Scientist: The target is a bacterial UPF0033 domain-containing protein: MSEKIDARGLSCPQPVVLVKKAIDKLGKGEIEVWVDTVTSKENVSRLARKAGFQISVEEKEREFLLKLSRG

The starting nanobody, numbered sequentially along its chain, is: QVQLVESVGGLVQPGDSLRLSCAASGPWESILGMAWFRQVPGKEREFVSHINKFGFTDYADSVEGRFTISRDSAKRTVYLQMNTLAPEDTAAYYCAAYLVGPIFISRPENYDSWGQGTLVTVSS

The two are predicted to dock like this:
């Protein structure tokens, strides 16, 4: 099962910081991350790609669900 | 240290609604998020819903559209409005909170504080 992190409402750079901590704890697997700004979506995506994750993004209104996987 | 107290649950009929509340004592402003879990005897606790301190919500697929989580900071309370209840919703419902993150919101072991649980029975 994928794990989920909620970073909505947080000010820059907190969403990136939280996701970094979470992917360090995860190791391998899949996580989903909620963010609520385009900036956080882009910055978390960049972090995840640099860490070797595959990424897909679902947008719902002004919120983004980022699905990250790393084998 | 946070303490959580759930409202009394109940016995209801299929299609009925029921509202649970979870009152928090202690450092409310330090709570980063709260969630509801449920457990049927012999099974692991199942994630139901989550709300963070900013009011953003998430739901398990099995309850989305029927259940609504909300928070009231003035009352230091989180609510779970359960509509269109079905026998499959019968379980002990537990309120949980975390003060240190990040956490994986569907993992019970990531939560710092738990209520005692309250039984909701939907007759068949």
């Amino acid at each position: 099962m994928s794990e989920k992190i909620d970073a909505r409402g947080l000010s820059c750079p907190q969403p990136v910081v939280l996701v970094k901590k979470a992917i360090d704890k995860l190791g391998k697997g899949e996580i989903e991350v909620w963010v609520d700004t385009v900036t956080s979506k882009e910055n978390v995506s960049r972090l995840a790609r640099k860490a070797g994750f595959q990424i897909s993004v679902e947008e719902k209104e002004r919120e983004f669900l980022l699905k990250l996987s790393r084998g | 240290q946070v303490q959580l107290v759930e409202s009394v649950g109940g016995l209801v009929q299929p299609g009925d609604s029921l509202r649970l509340s979870c009152a928090a004592s202690g450092p409310w402003e330090s709570i980063l998020g709260m969630a509801w879990f449920r457990q049927v005897p012999g099974k692991e606790r199942e994630f139901v819903s989550h709300i963070n301190k900013f009011g953003f919500t998430d739901y398990a697929d099995s309850v989305e559209g029927r259940f609504t989580i909300s928070r009231d900071s003035a009352k230091r309370t989180v609510y779970l409005q359960m509509n269109t209840l079905a026998p499959e919703d019968t379980a002990a419902y537990y309120c949980a909170a975390y003060l240190v993150g990040p956490i994986f919101i569907s993992r019970p072991e990531n939560y710092d504080s738990w209520g005692q649980g309250t039984l909701v029975t939907v007759s068949s």

Colleague: All the structures and changes in binding here are computed, not measured.

Scientist: The binder's N52, in CDR2, hydrogen-bonds to the target's D6 and the backbone of R8. Would N52S be a step backward?

Colleague: Yes, predicted binding worsens. Serine makes no steady contact, and the binder's H50, F54 and F56 lose touch with the target's D6, L10 and D36, respectively. It is probably too short to bridge D6 and R8 as the amide does.

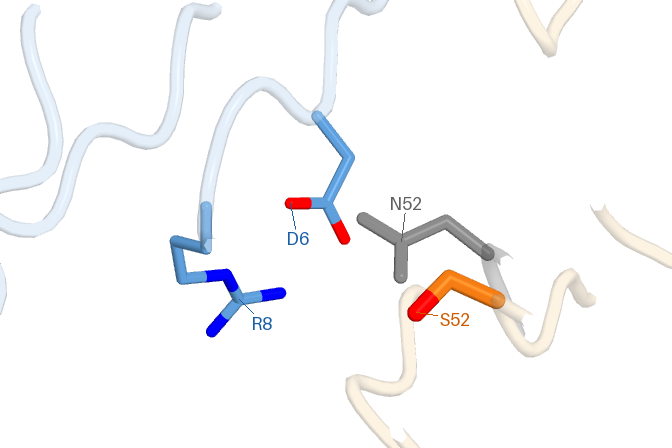
N52S near the target's D6 and R8, with the old side chain gray, the new one orange and target residues blue. In every panel, a dashed line is a polar contact in that particular model; the description keeps to bonds found in a majority of the models.

Scientist: Also in CDR2, T57 hydrogen-bonds through its backbone to the target's R8. Summarise the consequence of T57I.

Colleague: Greatly reduced binding is predicted. Isoleucine only grazes R8, and the hydrogen bond disappears. The binder's D58 also loses its bond to the target's W34, though it pairs with R8. A side chain can influence a backbone contact, and this larger, nonpolar one may shift the loop.

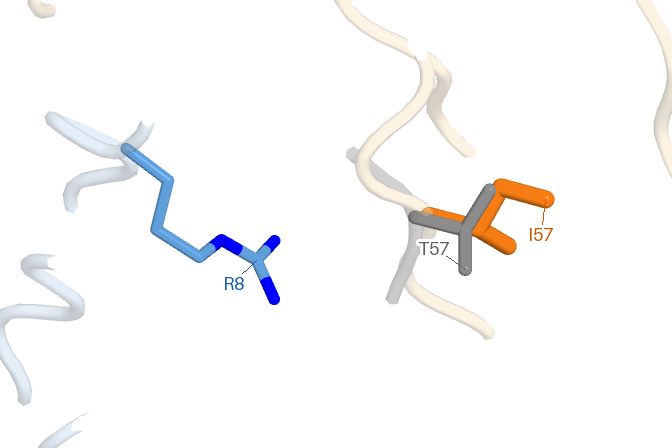
T57I beside the target's R8.

Scientist: In CDR3, F104 rests against the target's E3, I5, A22 and I31. Give me a call on F104L: keep, cut, or indifferent?

Colleague: Cut; predicted binding falls sharply, and the binder has no reliable placement. That largely hydrophobic patch joins strand and helix residues, and leucine may be too small to span it.

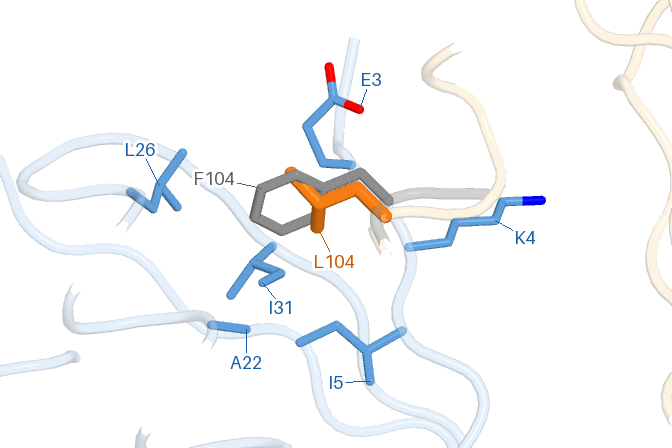
F104L with the target's E3, K4, I5, A22, L26 and I31.

Scientist: Would F104I, at that same patch, set the binder back?

Colleague: Yes, a long way in the predictions, again without a trustworthy arrangement of the complex. Hydrophobicity alone seems insufficient, since neither leucine nor isoleucine replaces the broad, flat ring.

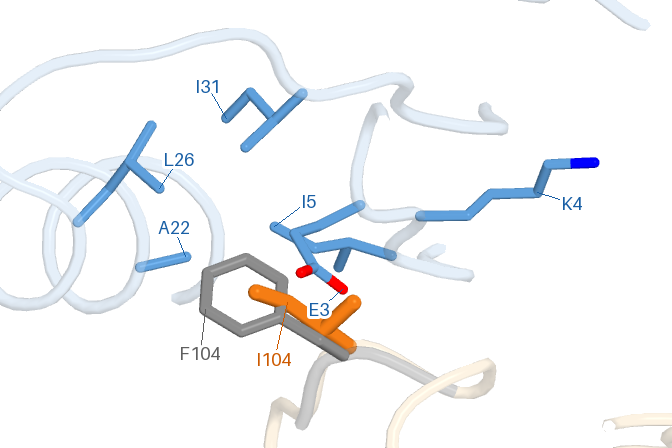
F104I laid onto the baseline's pose, with the target's E3, K4, I5, A22, L26 and I31.

Scientist: F54 in CDR2 lies against the target's G9 and L10. What does F54N mean for binding?

Colleague: Much weaker predicted binding, with no dependable docking position. Glycine leaves the target's backbone exposed, which suits a flat ring, and a small polar amide probably covers that loop poorly.

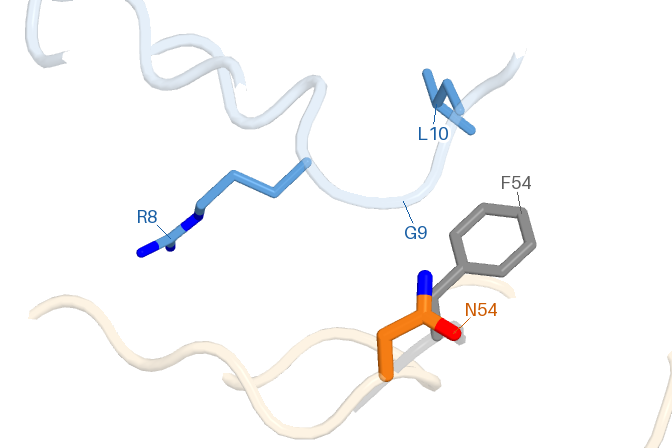
F54N near the target's R8, G9 and L10.

Scientist: The binder's D58, in CDR2, lies against the target's K4, forms a salt bridge with it and hydrogen-bonds to W34. Keep or cut D58E?

Colleague: Cut; modelled binding worsens. Glutamate retains the salt bridge and hydrogen bond and adds a bridge to the target's R8, while the binder's P102 trades the target's K21 for I5. The contacts don't readily explain the loss.

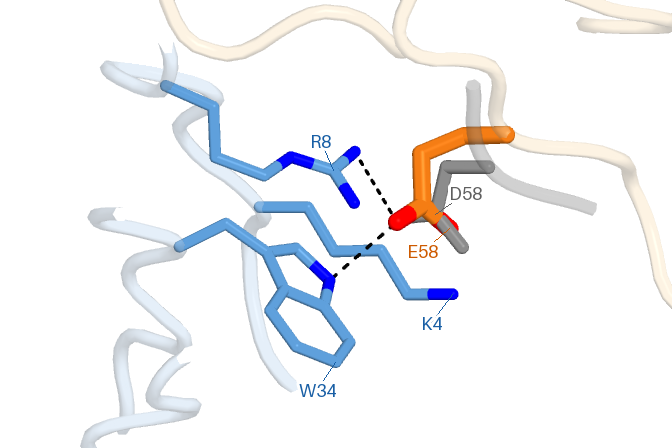
D58E with the target's K4, R8 and W34.

Scientist: P102 in CDR3 sits against L18 and K21 on the target's helix. Is P102M a step backward?

Colleague: Yes, binding is expected to weaken. Methionine merely brushes L18, which the binder's I103 now contacts, and in CDR2 both N52 and F54 lose some packing. A long side chain may fit poorly here and displace the loop.

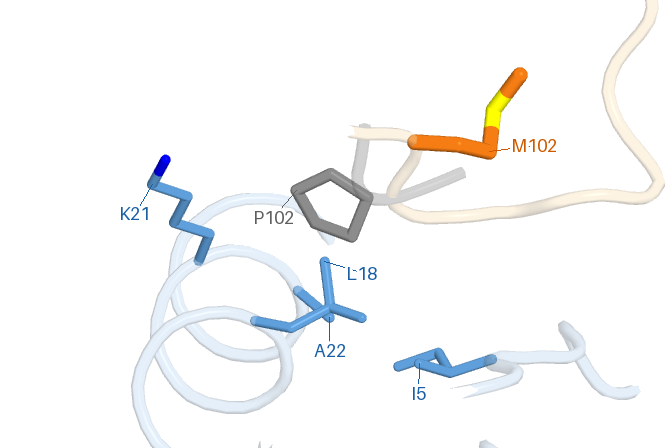
P102M near the target's I5, L18, K21 and A22.

Scientist: F56 in CDR2 contacts the target's R8, D36 and E63. Sum up the effect of F56V.

Colleague: A large predicted loss, with no convincing model of the complex. An aromatic ring can lie along arginine and present its slightly positive edge to acidic groups. Valine probably lacks the reach to engage these residues.

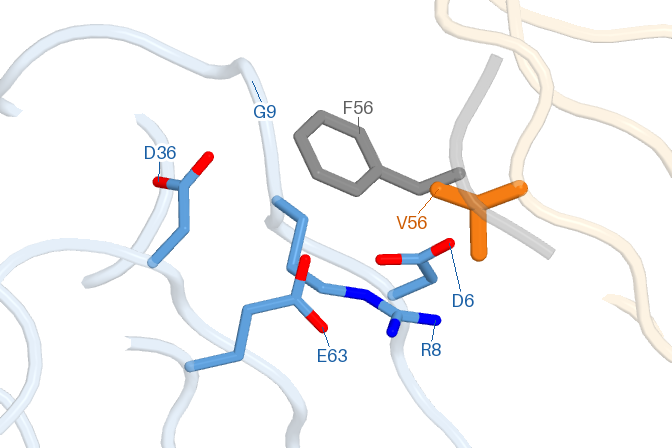
F56V with the target's D6, R8, G9, D36 and E63.

Scientist: And your call on F56I, facing the same charged residues?

Colleague: Cut; computed binding is far worse, and the placement is again uncertain. Isoleucine is longer than valine, but it also branches close to the backbone and offers those charges little.

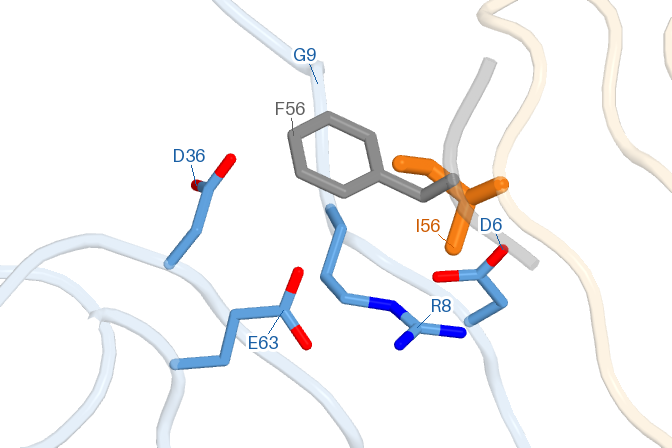
F56I with the target's D6, R8, G9, D36 and E63.

Scientist: Would F56W, putting a larger ring against R8, D36 and E63, lose ground?

Colleague: Yes, a great deal by prediction, and no reliable pose emerges. Aromatic character isn't enough. The double ring may be too bulky, though without a trustworthy structure that is only an inference.

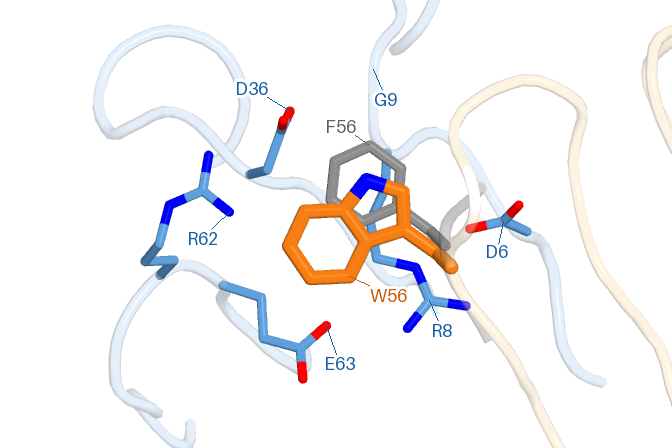
F56W with the target's D6, R8, G9, D36, R62 and E63.

Scientist: Back in CDR3, F104 covers the target's E3, I5, A22 and I31. Summarise F104W.

Colleague: Reduced binding is predicted, though less severely than with leucine or isoleucine. Tryptophan keeps those contacts and adds the target's K4. The patch seems to prefer an aromatic ring, with phenylalanine perhaps the better fit. The baseline remains the starting design.

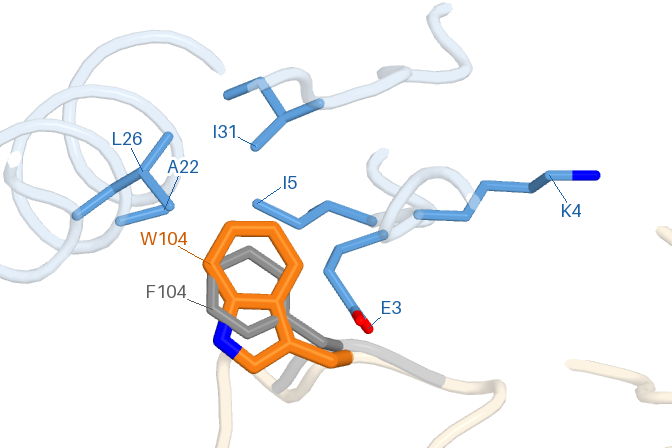
F104W with the target's E3, K4, I5, A22, L26 and I31.

Scientist: S106 in CDR3 only skims the target's E3. Keep, cut, or indifferent on S106N?

Colleague: Keep; predicted binding improves, and this design becomes the baseline. Asparagine lies against the target's E3 and K4 and hydrogen-bonds to the backbone of S2 and K4. The binder's F47 also replaces D58 in packing against K4. The amide probably reaches backbone groups along this strand that serine cannot.

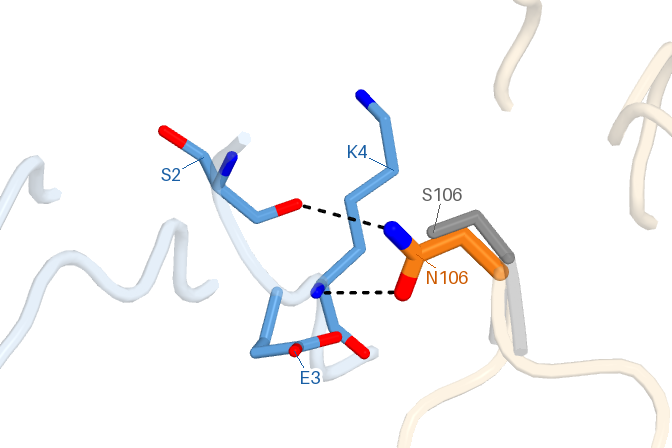
S106N beside the target's S2, E3 and K4.

Scientist: I103, also in CDR3, has only glancing contact with the target's K4 and I5. Would I103P be a step backward?

Colleague: No, a predicted step forward, so it joins S106N in the baseline. Proline itself hardly meets the target, but the binder's F104 settles against I31 and I105 against D6. Meanwhile N52 loses packing with D6, and P102 with K21. The benefit may be indirect, with proline restricting the loop to a useful shape.

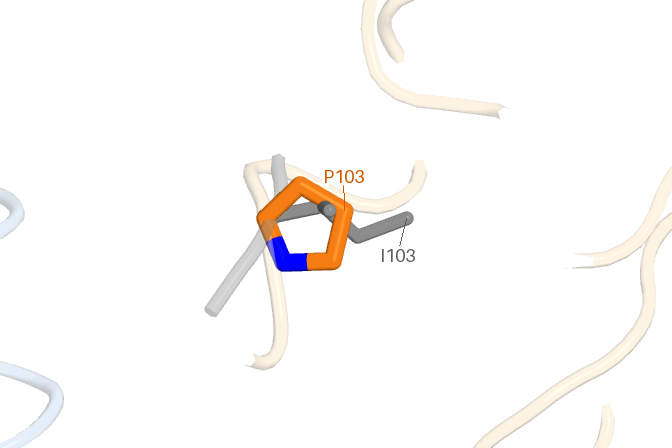
I103P, with no target residue close enough to be drawn.

Scientist: In this baseline, F54 lies over the target's G9 and L10. What is the consequence of F54I?

Colleague: Greatly reduced binding in the model. Isoleucine touches G9 but misses L10, and the binder's P102 loses the target's L18. With asparagine also faring badly, the ring's breadth and shape probably matter beyond its hydrophobicity.

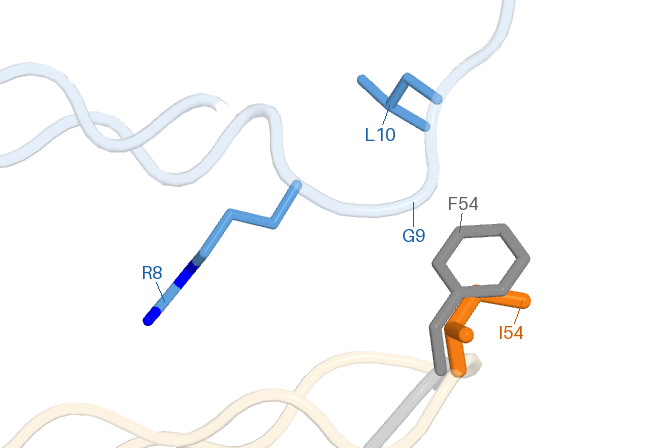
F54I near the target's R8, G9 and L10.

Scientist: P102 in the baseline leans on the target's L18. What is your call on P102G?

Colleague: Keep; binding is predicted to improve, giving a new baseline. Glycine only brushes L18 and K21, but the binder's P103 now meets the target's A22, and N106 hydrogen-bonds to E3. Given the methionine result, less bulk or more backbone freedom here may let the neighbours settle against the target.

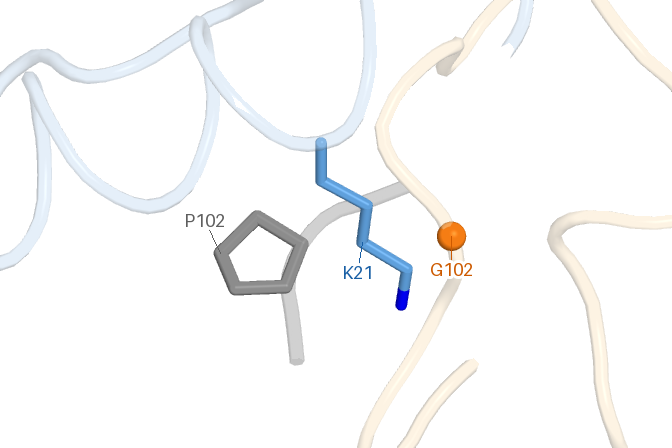
P102G near the target's K21, with the old binder laid onto the new pose.

Scientist: F56 still rests against the target's R8, D36 and E63. Would F56Q set this baseline back?

Colleague: Yes, predicted binding worsens, although the complex keeps a defined pose. Glutamine lies along R8 and hydrogen-bonds to D36 and E63, but the binder's N52 loses its bond to the R8 backbone, and D58 approaches the like-charged E32 of the target. Glutamine may suit these charges better than valine, isoleucine or tryptophan, yet still support the loop less well than phenylalanine.

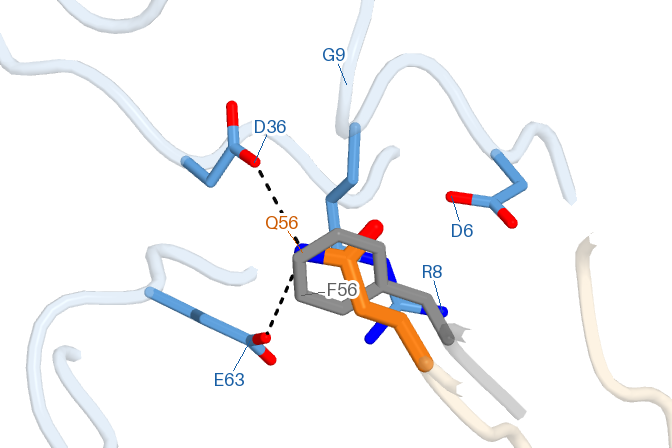
F56Q with the target's D6, R8, G9, D36 and E63.

Scientist: G101 in CDR3 scarcely reaches the target's K21. Summarise G101N.

Colleague: Essentially unaltered binding is predicted, so the baseline keeps glycine. Asparagine contacts the target's L18, and its backbone hydrogen-bonds to K21. Those gains may be offset by the cost of taking a polar side chain out of water.

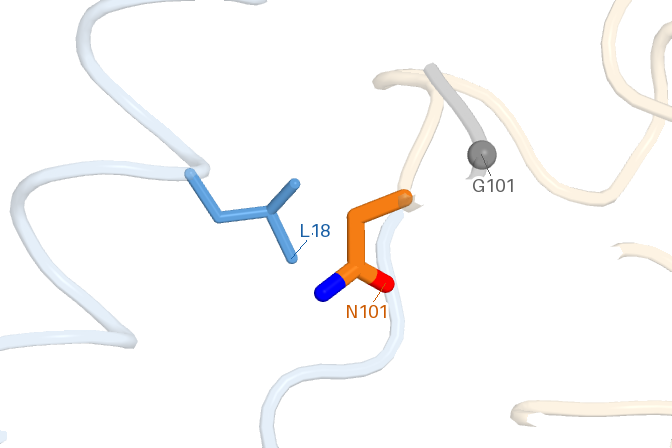
G101N beside the target's L18.

Scientist: In the baseline, the binder's D58 forms a salt bridge with the target's R8 and sits near the like-charged D6. Keep or cut D58R?

Colleague: Cut; predicted binding drops steeply. Arginine pairs with the target's E32 and lies against K4, D6 and W34, but it gives up the R8 bridge and brings positive charge close to K4. The binder's H50 and N52 also lose their hold on D6. Since glutamate loses ground too, both short length and negative charge probably matter.

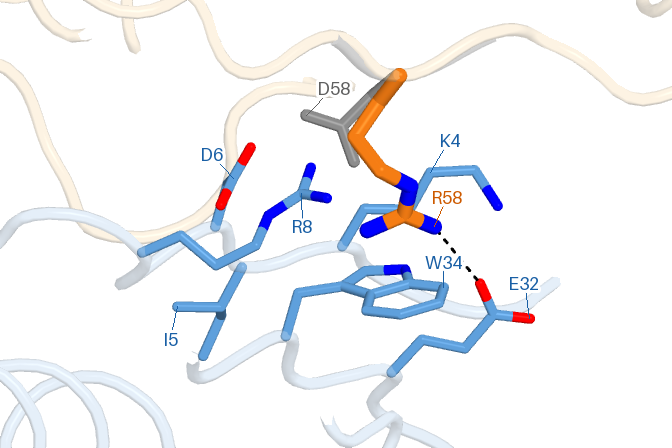
D58R with the target's K4, I5, D6, R8, E32 and W34.

Scientist: Which design comes out best overall?

Colleague: The one carrying S106N, I103P and P102G, all in CDR3. It has a confidently modelled interface and far better predicted binding than the start: QVQLVESVGGLVQPGDSLRLSCAASGPWESILGMAWFRQVPGKEREFVSHINKFGFTDYADSVEGRFTISRDSAKRTVYLQMNTLAPEDTAAYYCAAYLVGGPFINRPENYDSWGQGTLVTVSS

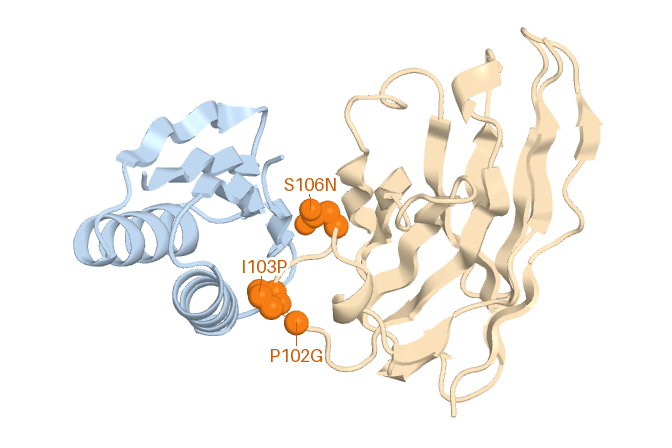
The whole final complex, with the target pale blue, the binder pale orange and the side chains that differ from the start as orange spheres.

Scientist: So what does this target want from a binder?

Colleague: In CDR2, the predictions favor phenylalanine at 54, over the target's G9, and at 56, against R8, D36 and E63. They favor the N52 amide bridging D6 and the R8 backbone, threonine at 57 with its backbone bond to R8, and a short acidic side chain at 58.

In CDR3, they favor phenylalanine at 104, between the target's strand and helix, preceded by glycine at 102 and proline at 103, which probably help shape the loop. Asparagine at 106 supplies hydrogen bonds along the target's E3 and K4. Beside it, I105 pairs with the K4 backbone and R107 forms a salt bridge with E3, though neither is tested by substitution.

The predictions argue against aliphatic, polar or larger replacements for the phenylalanines, a shorter side chain at 52, isoleucine at 57, a long side chain at 102, and extra length or positive charge at 58. They favor fit over added contacts, since new salt bridges and hydrogen bonds help little when the surrounding interface loses its hold.